Mutations in a minibinder against an Atribacteria aminotransferase domain

The binder covers a surface of loops and short helical stretches on an aminotransferase class I/classII large domain-containing protein from Atribacteria bacterium. The site mixes aliphatic and aromatic side chains with several charged ones. All structures and binding changes described here are computational predictions, and none is an experimental observation.

Target sequence: MVARLNEIEGISCLMPPGAFYAFPDVKEILEREIDYNWNKIKNSFDLSNYILKVAEVAVVPGIAFKAEGYLRISYATSMENIKEGLDRIEKLLK

Starting binder, 83 residues: QRRILLAGPGGPYPEFDDLERRLRKADTEDELNSVVSEIVSIESEINGVDVDKKAMLMMFANVFEVAGNYKKARLLRKLVAQQ

Modelled complex:
């Protein structure tokens, strides 16, 4: 997961100390101010909703954890779901 | 092809399996408020921060809306307005 996240332009991710989710830094994506639904995507909540609505991938916005500029992505699911979810996110954010 | 990947809490926390089931089963405002409050409490302990319940309610409302459960999404948004 971490290697795949770092392959997405605008995303950087350190290896998390725990084994079950990653906290990718998405601040460069937020700086793009992507237009969606008559609004600009300006924070982690907007980005998580964009990924959910367009790619149908659910991730947690970092703002929920007082970690604005990040997302939380769980990999406590099948390897196939992880691969498909990351493929969709990469395609959406290219 | 509509597929939703869960953004669950992750990890070996069996109490989250039960909470996830209760969240799917809940269909009243009180049940949803209770389940999300428990999720927020446990997430706060695990992450070492006060997790924002309003943000979590908004996220869950969006997830259920994409899944086609518009009643539950509406109830969750009503709870957001009460925060």
């Amino acid at each position: 997961m971490v290697a795949r996240l770092n392959e997405i332009e605008g995303i950087s991710c350190l290896m998390p100390p725990g084994a079950f989710y990653a906290f990718p830094d998405v601040k460069e994506i937020l700086e793009r101010e992507i237009d969606y639904n008559w609004n600009k995507i300006k924070n982690s909540f907007d980005l998580s909703n964009y990924i959910l609505k367009v790619a149908e991938v659910a991730v947690v916005p970092g703002i929920a954890f007082k970690a604005e500029g990040y997302l939380r992505i769980s990999y406590a699911t099948s390897m196939e779901n992880i691969k498909e979810g990351l493929d969709r996110i990469e395609k959406l954010l290219k | 092809q509509r597929r939703i990947l869960l953004a669950g809490p992750g990890g070996p926390y069996p109490e989250f399996d039960d909470l996830e089931r209760r969240l799917r089963k809940a269909d009243t405002e009180d049940e949803l408020n209770s389940v999300v409050s428990e999720i927020v409490s446990i997430e706060s302990e695990i992450n070492g921060v006060d997790v924002d319940k309003k943000a979590m309610l908004m996220m869950f409302a969006n997830v259920f809306e994409v899944a086609g459960n518009y009643k539950k999404a509406r109830l969750l948004r009503k709870l957001v307005a009460q925060q």

The binder's N-terminal loop runs past target A58, V59 and R72. Its second helix and the following loop meet target R72, F65 and A64, while its third helix lies across target F45, N49, L52, K53, V60 and P61. Each round mutates the current lead, initially the starting binder, and is compared with it.

Round 1. R3I+E43D changes loop residue R3, which grazes target E56, and helix 2 residue E43, which forms a salt bridge with target R72. It would seem from the prediction that the pair leaves affinity lower. I3 rests against target E56, but D43 has no stable partner, and binder A7 and G8 lose their contacts with target A58, V59 and R72. Aspartate is one methylene shorter than glutamate and probably cannot reach the arginine.

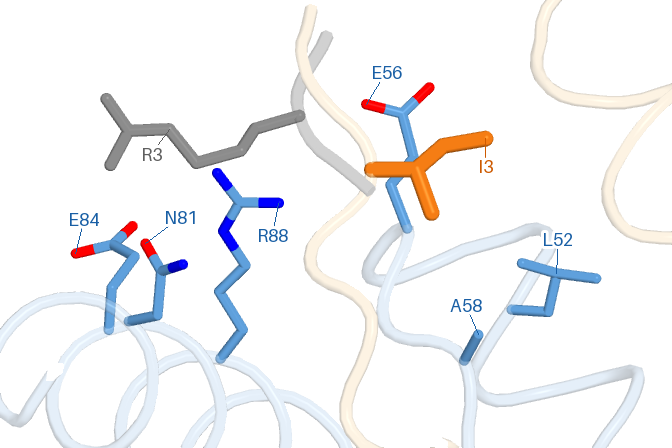
R3I near target E56, A58 and R88, with the old side chain gray, the new one orange and target residues blue. Only one of the repeated predictions is pictured each time, with dashes for its possible hydrogen bonds; the text counts only contacts that most of the models share.

Round 2. L6I alters a loop leucine that only brushes target A58 and S74. In this variant, the predicted interaction is roughly preserved, and the lead is unchanged. I6 lies against target V57, I73, S74 and G85, with backbone hydrogen bonds to A58 and S74. These added contacts do not explain the flat result.

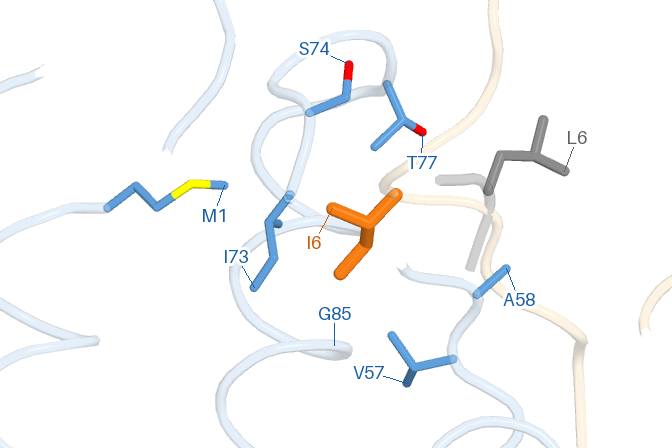
L6I near target V57, A58, I73 and S74, with the old binder laid onto the new pose.

Round 3. Q1N+E43Y+V66I replaces Q1, in marginal contact with target E56 and R88, the salt-bridging E43, and V66, which sits against target L52 and K53 from helix 3. The computed effect is strongly unfavorable. N1 meets target R88 and I66 keeps the valine's partners, but Y43 trades the salt bridge for contact with target F65. Binder E65 also loses its bridge to target K53. Losing two charge pairs is a plausible cause.

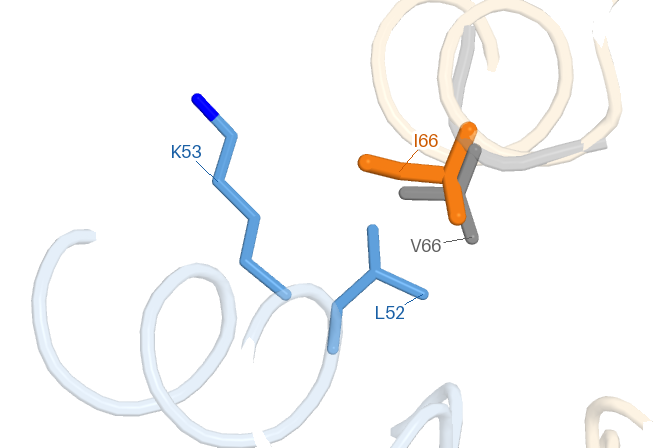
V66I beside target L52 and K53.

Round 4. A7V+E65K changes loop residue A7, nestled against target A58 and V59, and E65, the helix 3 partner of target K53. Judged against the current lead, the predicted hold is far looser. The variant cannot be placed reliably on the target, so its contacts are unknown. Valine may crowd the loop, and lysine would be expected to repel target K53, but the two effects cannot be separated.

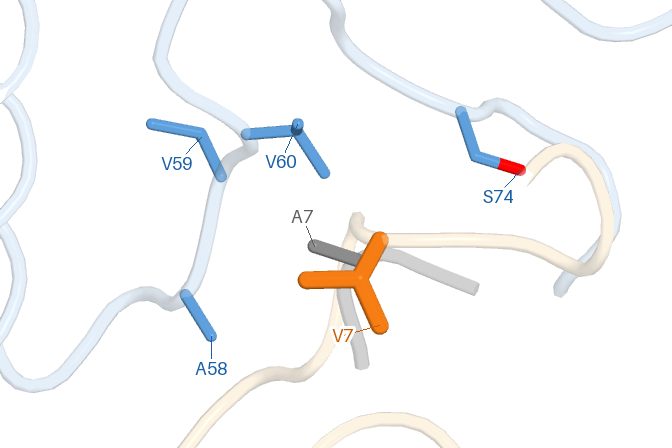
A7V near target A58, V59 and V60, in an uncertain pose.

Round 5. R3I alone replaces the arginine that grazes target E56. The variant shows a predicted gain in affinity and becomes the current lead. I3 settles against target E56, and binder N47 gains a hydrogen bond to target Y21. Isoleucine may cover the glutamate's aliphatic stem better than a flexible arginine does. This result points to E43D as the liability in round 1.

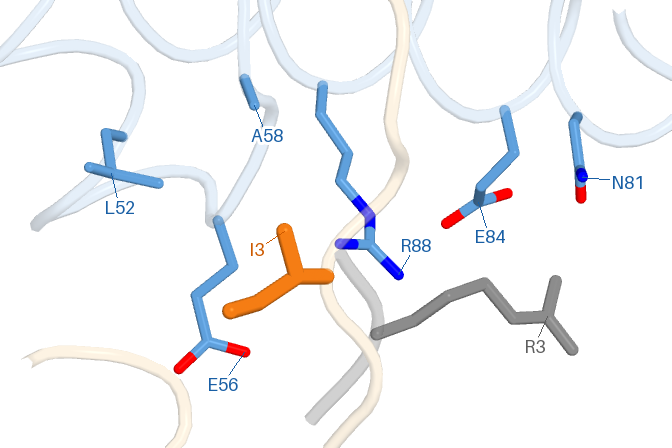
R3I near target L52, E56, A58 and R88.

Round 6. G10P+E43D+V80A changes loop residue G10, loosely adjacent to target F20, S74 and A76, the salt-bridging E43, and V80, which lies off the interface in helix 4. The three appear to leave predicted affinity much lower. P10 touches target Y21, but the salt bridge disappears, and binder N47 and V51 leave target F65. Proline may also force the loop out of a shape that glycine allows.

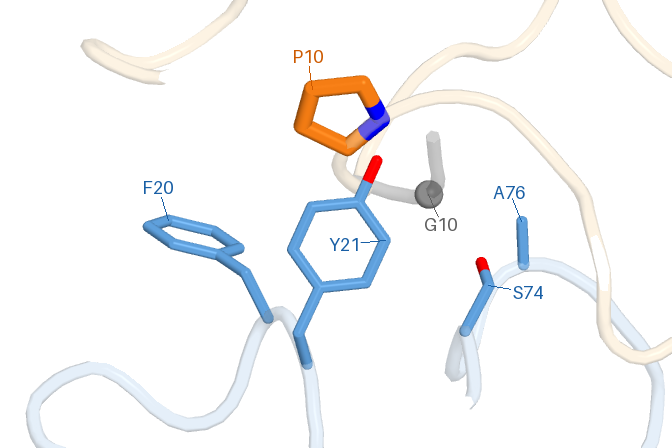
G10P near target F20, Y21, S74 and A76.

Round 7. L5A+L6A+P9G trims the N-terminal loop. In the current lead, L6 contacts target V57, I73 and G85 and makes backbone hydrogen bonds to A58 and S74, whereas L5 and P9 touch the target only lightly. The modelled interaction is weakened. A6 keeps the bond to target A58 and touches V59, but loses the leucine's other partners. Binder I4 also leaves target V57 and G85. Less buried hydrophobic surface and a floppier backbone could both contribute.

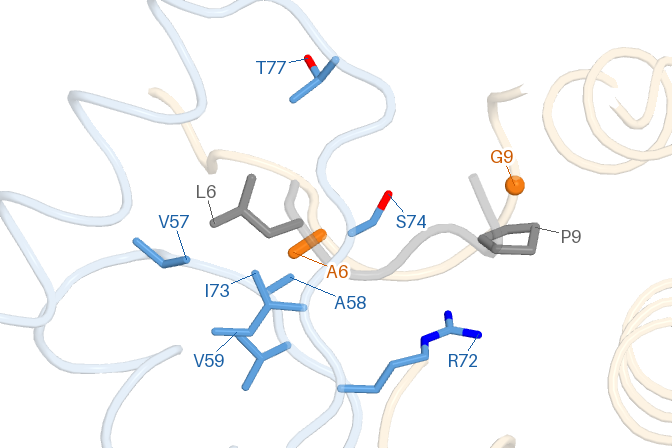
L6A and P9G near target V57, A58, R72, I73 and S74.

Round 8. A7S+A55I changes A7, which contacts target A58 and V59 and hydrogen-bonds through its backbone to A58 and R72, and helix 3 residue A55, which touches target A64. The predicted effect is favorable, and both mutations are carried forward. S7 keeps the alanine's contacts, while I55 reaches target I63 as well as A64. The bond from binder N47 to target Y21 is lost. Fuller hydrophobic packing is a likely explanation, although neither mutation is tested alone.

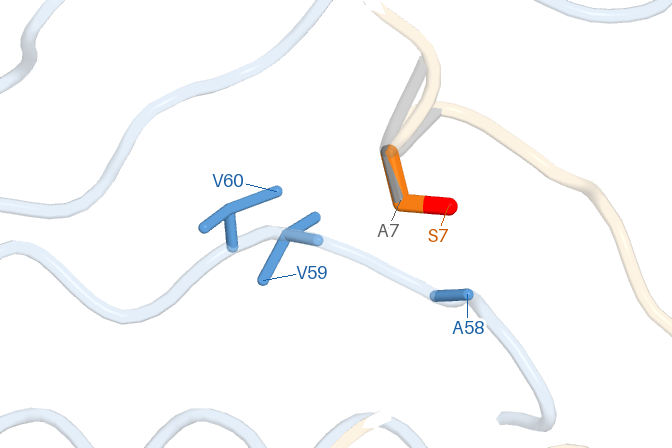
A7S beside target A58, V59 and V60.

Round 9. D50E lengthens an acidic residue in the loop after helix 2, at the fringe of target A64 and K66. Relative to the current lead, the computed hold is much looser. E50 only skims target A64 and F65. Binder I55 and M56 gain contacts, but E43 loses its bridge to target R72, S7 leaves target V59, and P12 leaves target F20. Such scattered changes suggest that aspartate helps set the loop's shape and thus how the binder sits.

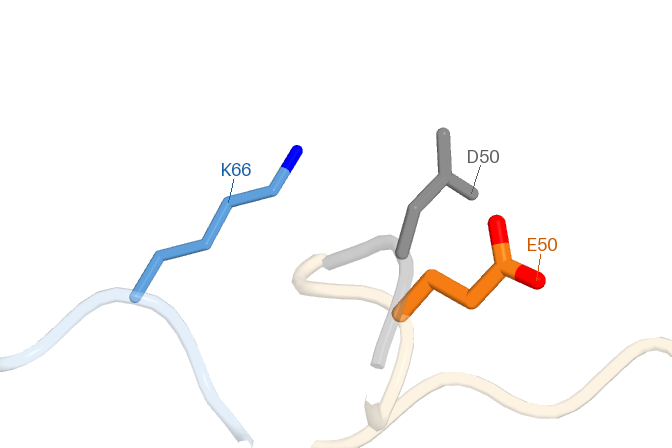
D50E near target K66.

Round 10. Y13R+E43D+M59N replaces loop residue Y13, which brushes target Y21, the salt-bridging E43, and helix 3 residue M59, which covers target V60 and P61. The variant shows a large predicted loss in affinity. Neither R13 nor D43 holds a target contact. N59 stays against target P61 and hydrogen-bonds to the backbone of target V59, but gives up V60. One polar bond probably cannot repay the lost salt bridge and hydrophobic cover.

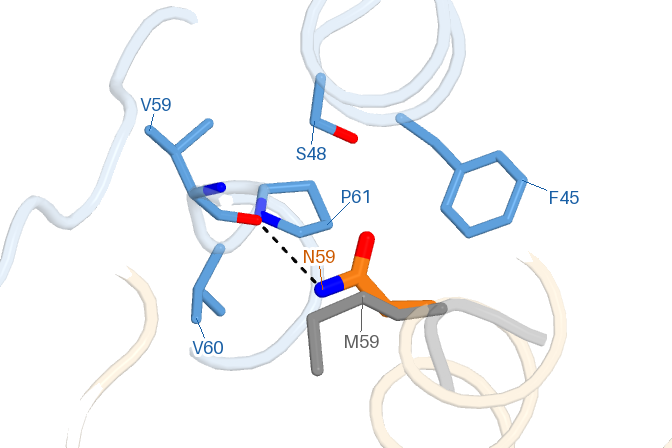
M59N near target V59, V60 and P61.

Round 11. G11A+Y13R+N47A changes G11, just within reach of target F20 and A76, Y13 at the edge of target Y21, and helix 2 residue N47, which lies against target F65. It would seem that the set leaves predicted affinity higher, and all three enter the current lead. A11 remains peripheral, R13 has no lasting contact, and A47 still meets target F65. Binder P9 gains a backbone hydrogen bond to target S74 and contact with A76, and binder V51 reaches target A64. The loops may be better seated, but no single mutation can be credited.

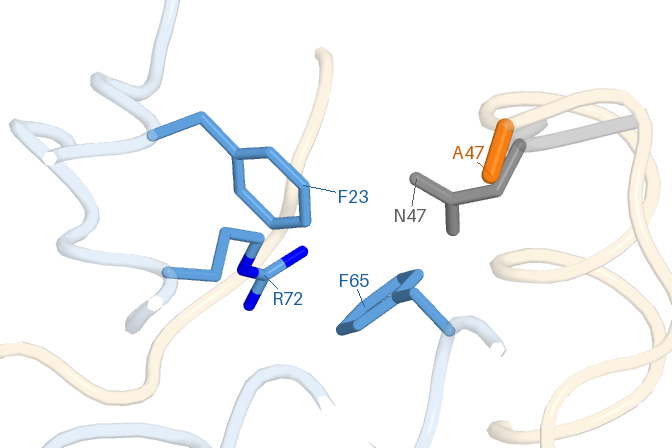
N47A near target F23, F65 and R72.

Round 12. E43D+M59N alters the partner of target R72 and the methionine over target V60 and P61. In this variant, the predicted interaction is greatly weakened. N59 again bonds to the backbone of target V59, and binder D50 pairs with target K66. However, the bridge to R72 breaks, and binder A47 and V49 leave target F65. The drop exceeds that in round 1, hinting that M59N adds a cost, although the backgrounds differ.

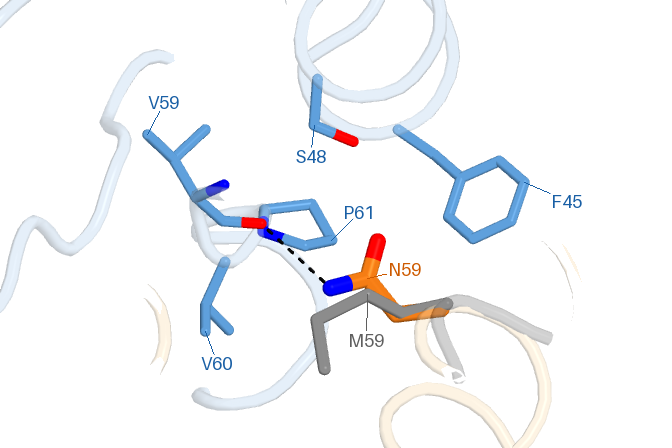
M59N beside target F45, V59, V60 and P61.

Round 13. F60Y adds a hydroxyl to a helix 3 residue with no persistent target contact. The modelled effect is negligible, and the mutation is not kept. Y60 also stays clear of the target, and the only contact lost is that of binder V51 with target A64. The hydroxyl presumably has little to act on at the interface.

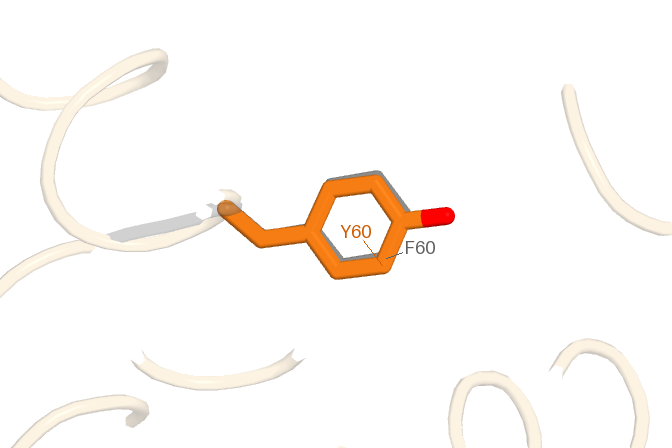
F60Y, with no target residue close enough to be drawn.

Round 14. E20L+E43D+M59N changes E20, away from the target in helix 1, along with the residues that engage target R72, V60 and P61. Compared with the current lead, the expected hold is far looser. L20 makes no contact, and D43 and N59 behave as before. Binder P9 and P12 lose target S74, A76 and F20. The resemblance to round 12 suggests that the shared pair drives the loss.

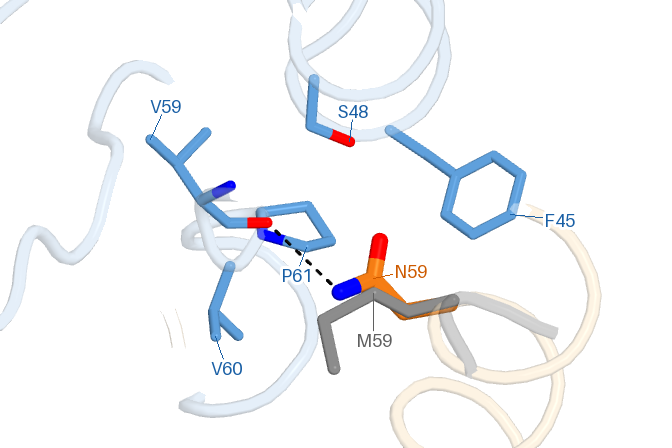
M59N near target F45, S48, V60 and P61.

Round 15. E43K reverses the charge of the residue paired with target R72. The variant shows a large computed loss in affinity. K43 finds no stable partner, binder S7 loses its backbone bond to target R72, and binder A47 leaves target F65. New contacts with target Y21, F23 and F45 do not compensate. Lysine probably repels the arginine, and the aspartate and tyrosine variants suggest that both reach and negative charge matter here.

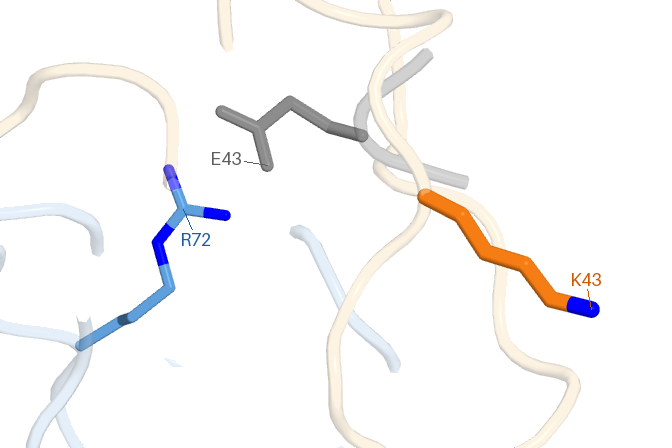
E43K near target R72.

Round 16. I3Y+A11W puts aromatic rings in place of I3, which rests against target E56, and A11, which grazes target F20. The pair appears to leave predicted affinity lower. Y3 keeps the E56 contact, while W11 only skims target F20 and Y21. Binder Q1 gains target E56, but binder P9 loses target A76. The rings seem to bury little extra surface and may displace the loop.

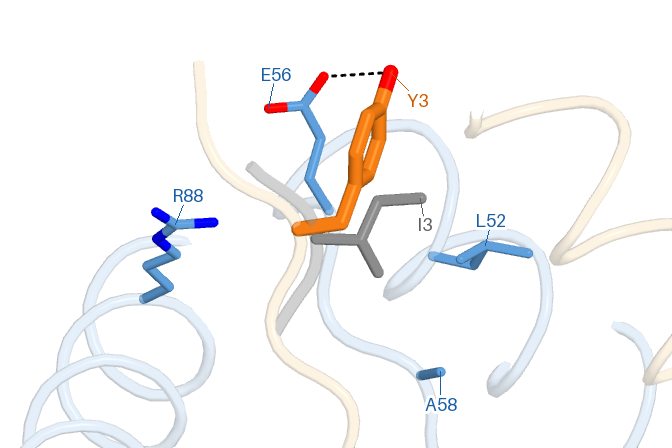
I3Y near target L52, E56, A58 and R88.

Round 17. L5A+S7T changes L5, in slight contact with target A58 and T77, and S7, which lies against target A58 and V59 with backbone bonds to A58 and R72. The predicted interaction is essentially preserved, so the lead stands. A5 stays peripheral. T7 adds target V60 but drops the hydrogen bond to A58, and these changes may offset each other. The result suggests that the loss in round 7 came mainly from L6A or P9G.

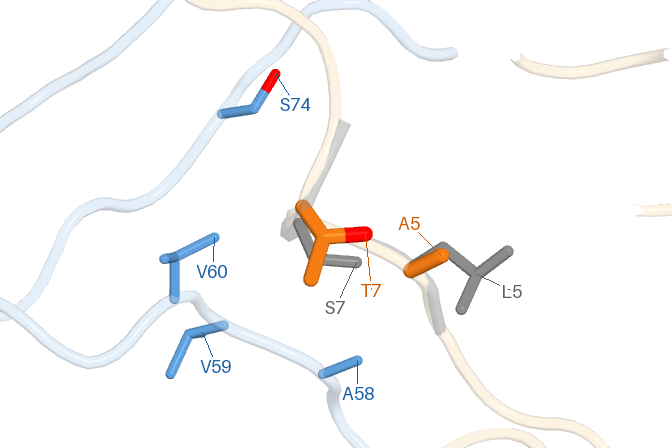
S7T and L5A near target A58, V59, V60 and S74.

The best design overall is the lead from round 11, carrying R3I+A7S+G11A+Y13R+N47A+A55I. It has a confidently modelled interface and is predicted to bind far better than the starting binder.

Final sequence: QRIILLSGPGAPRPEFDDLERRLRKADTEDELNSVVSEIVSIESEIAGVDVDKKIMLMMFANVFEVAGNYKKARLLRKLVAQQ

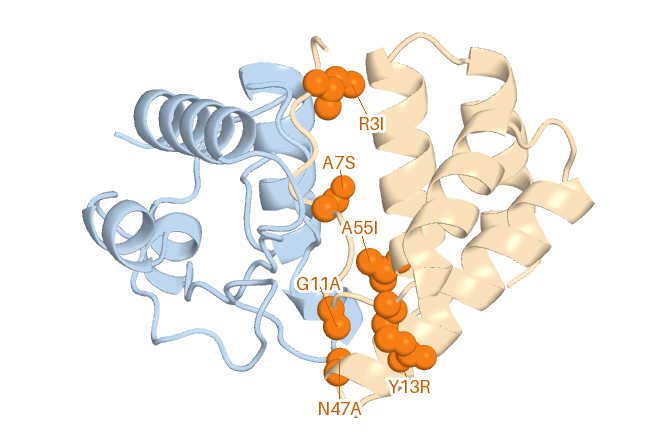
The final complex, with the target pale blue, the binder pale orange and side chains that differ from the start as orange spheres.

The predictions favor a binder whose N-terminal loop hydrogen-bonds through its backbone to target E56, A58, R72 and S74. In that loop, they favor isoleucine at position 3, branched hydrophobic residues at 4 and 6 over target V57 and G85, and a small side chain at 7. Glutamate at binder position 43, facing target R72, is the most consistent requirement, and aspartate is preferred to glutamate at 50.

Elsewhere, the favored design surrounds target F65 with small nonpolar residues at 47, 49 and 51. Its third helix places hydrophobic I55, M58, M59, V63 and V66 over target I63, A64, F45, V60, P61 and L52, with binder N62 and E65 meeting target N49 and K53. The predictions argue most clearly against shortening, neutralizing or reversing the charge at 43. On evidence from combined mutations only, they also disfavor A7V+E65K, asparagine at 59, trimming L6 and P9, and large rings at 3 and 11.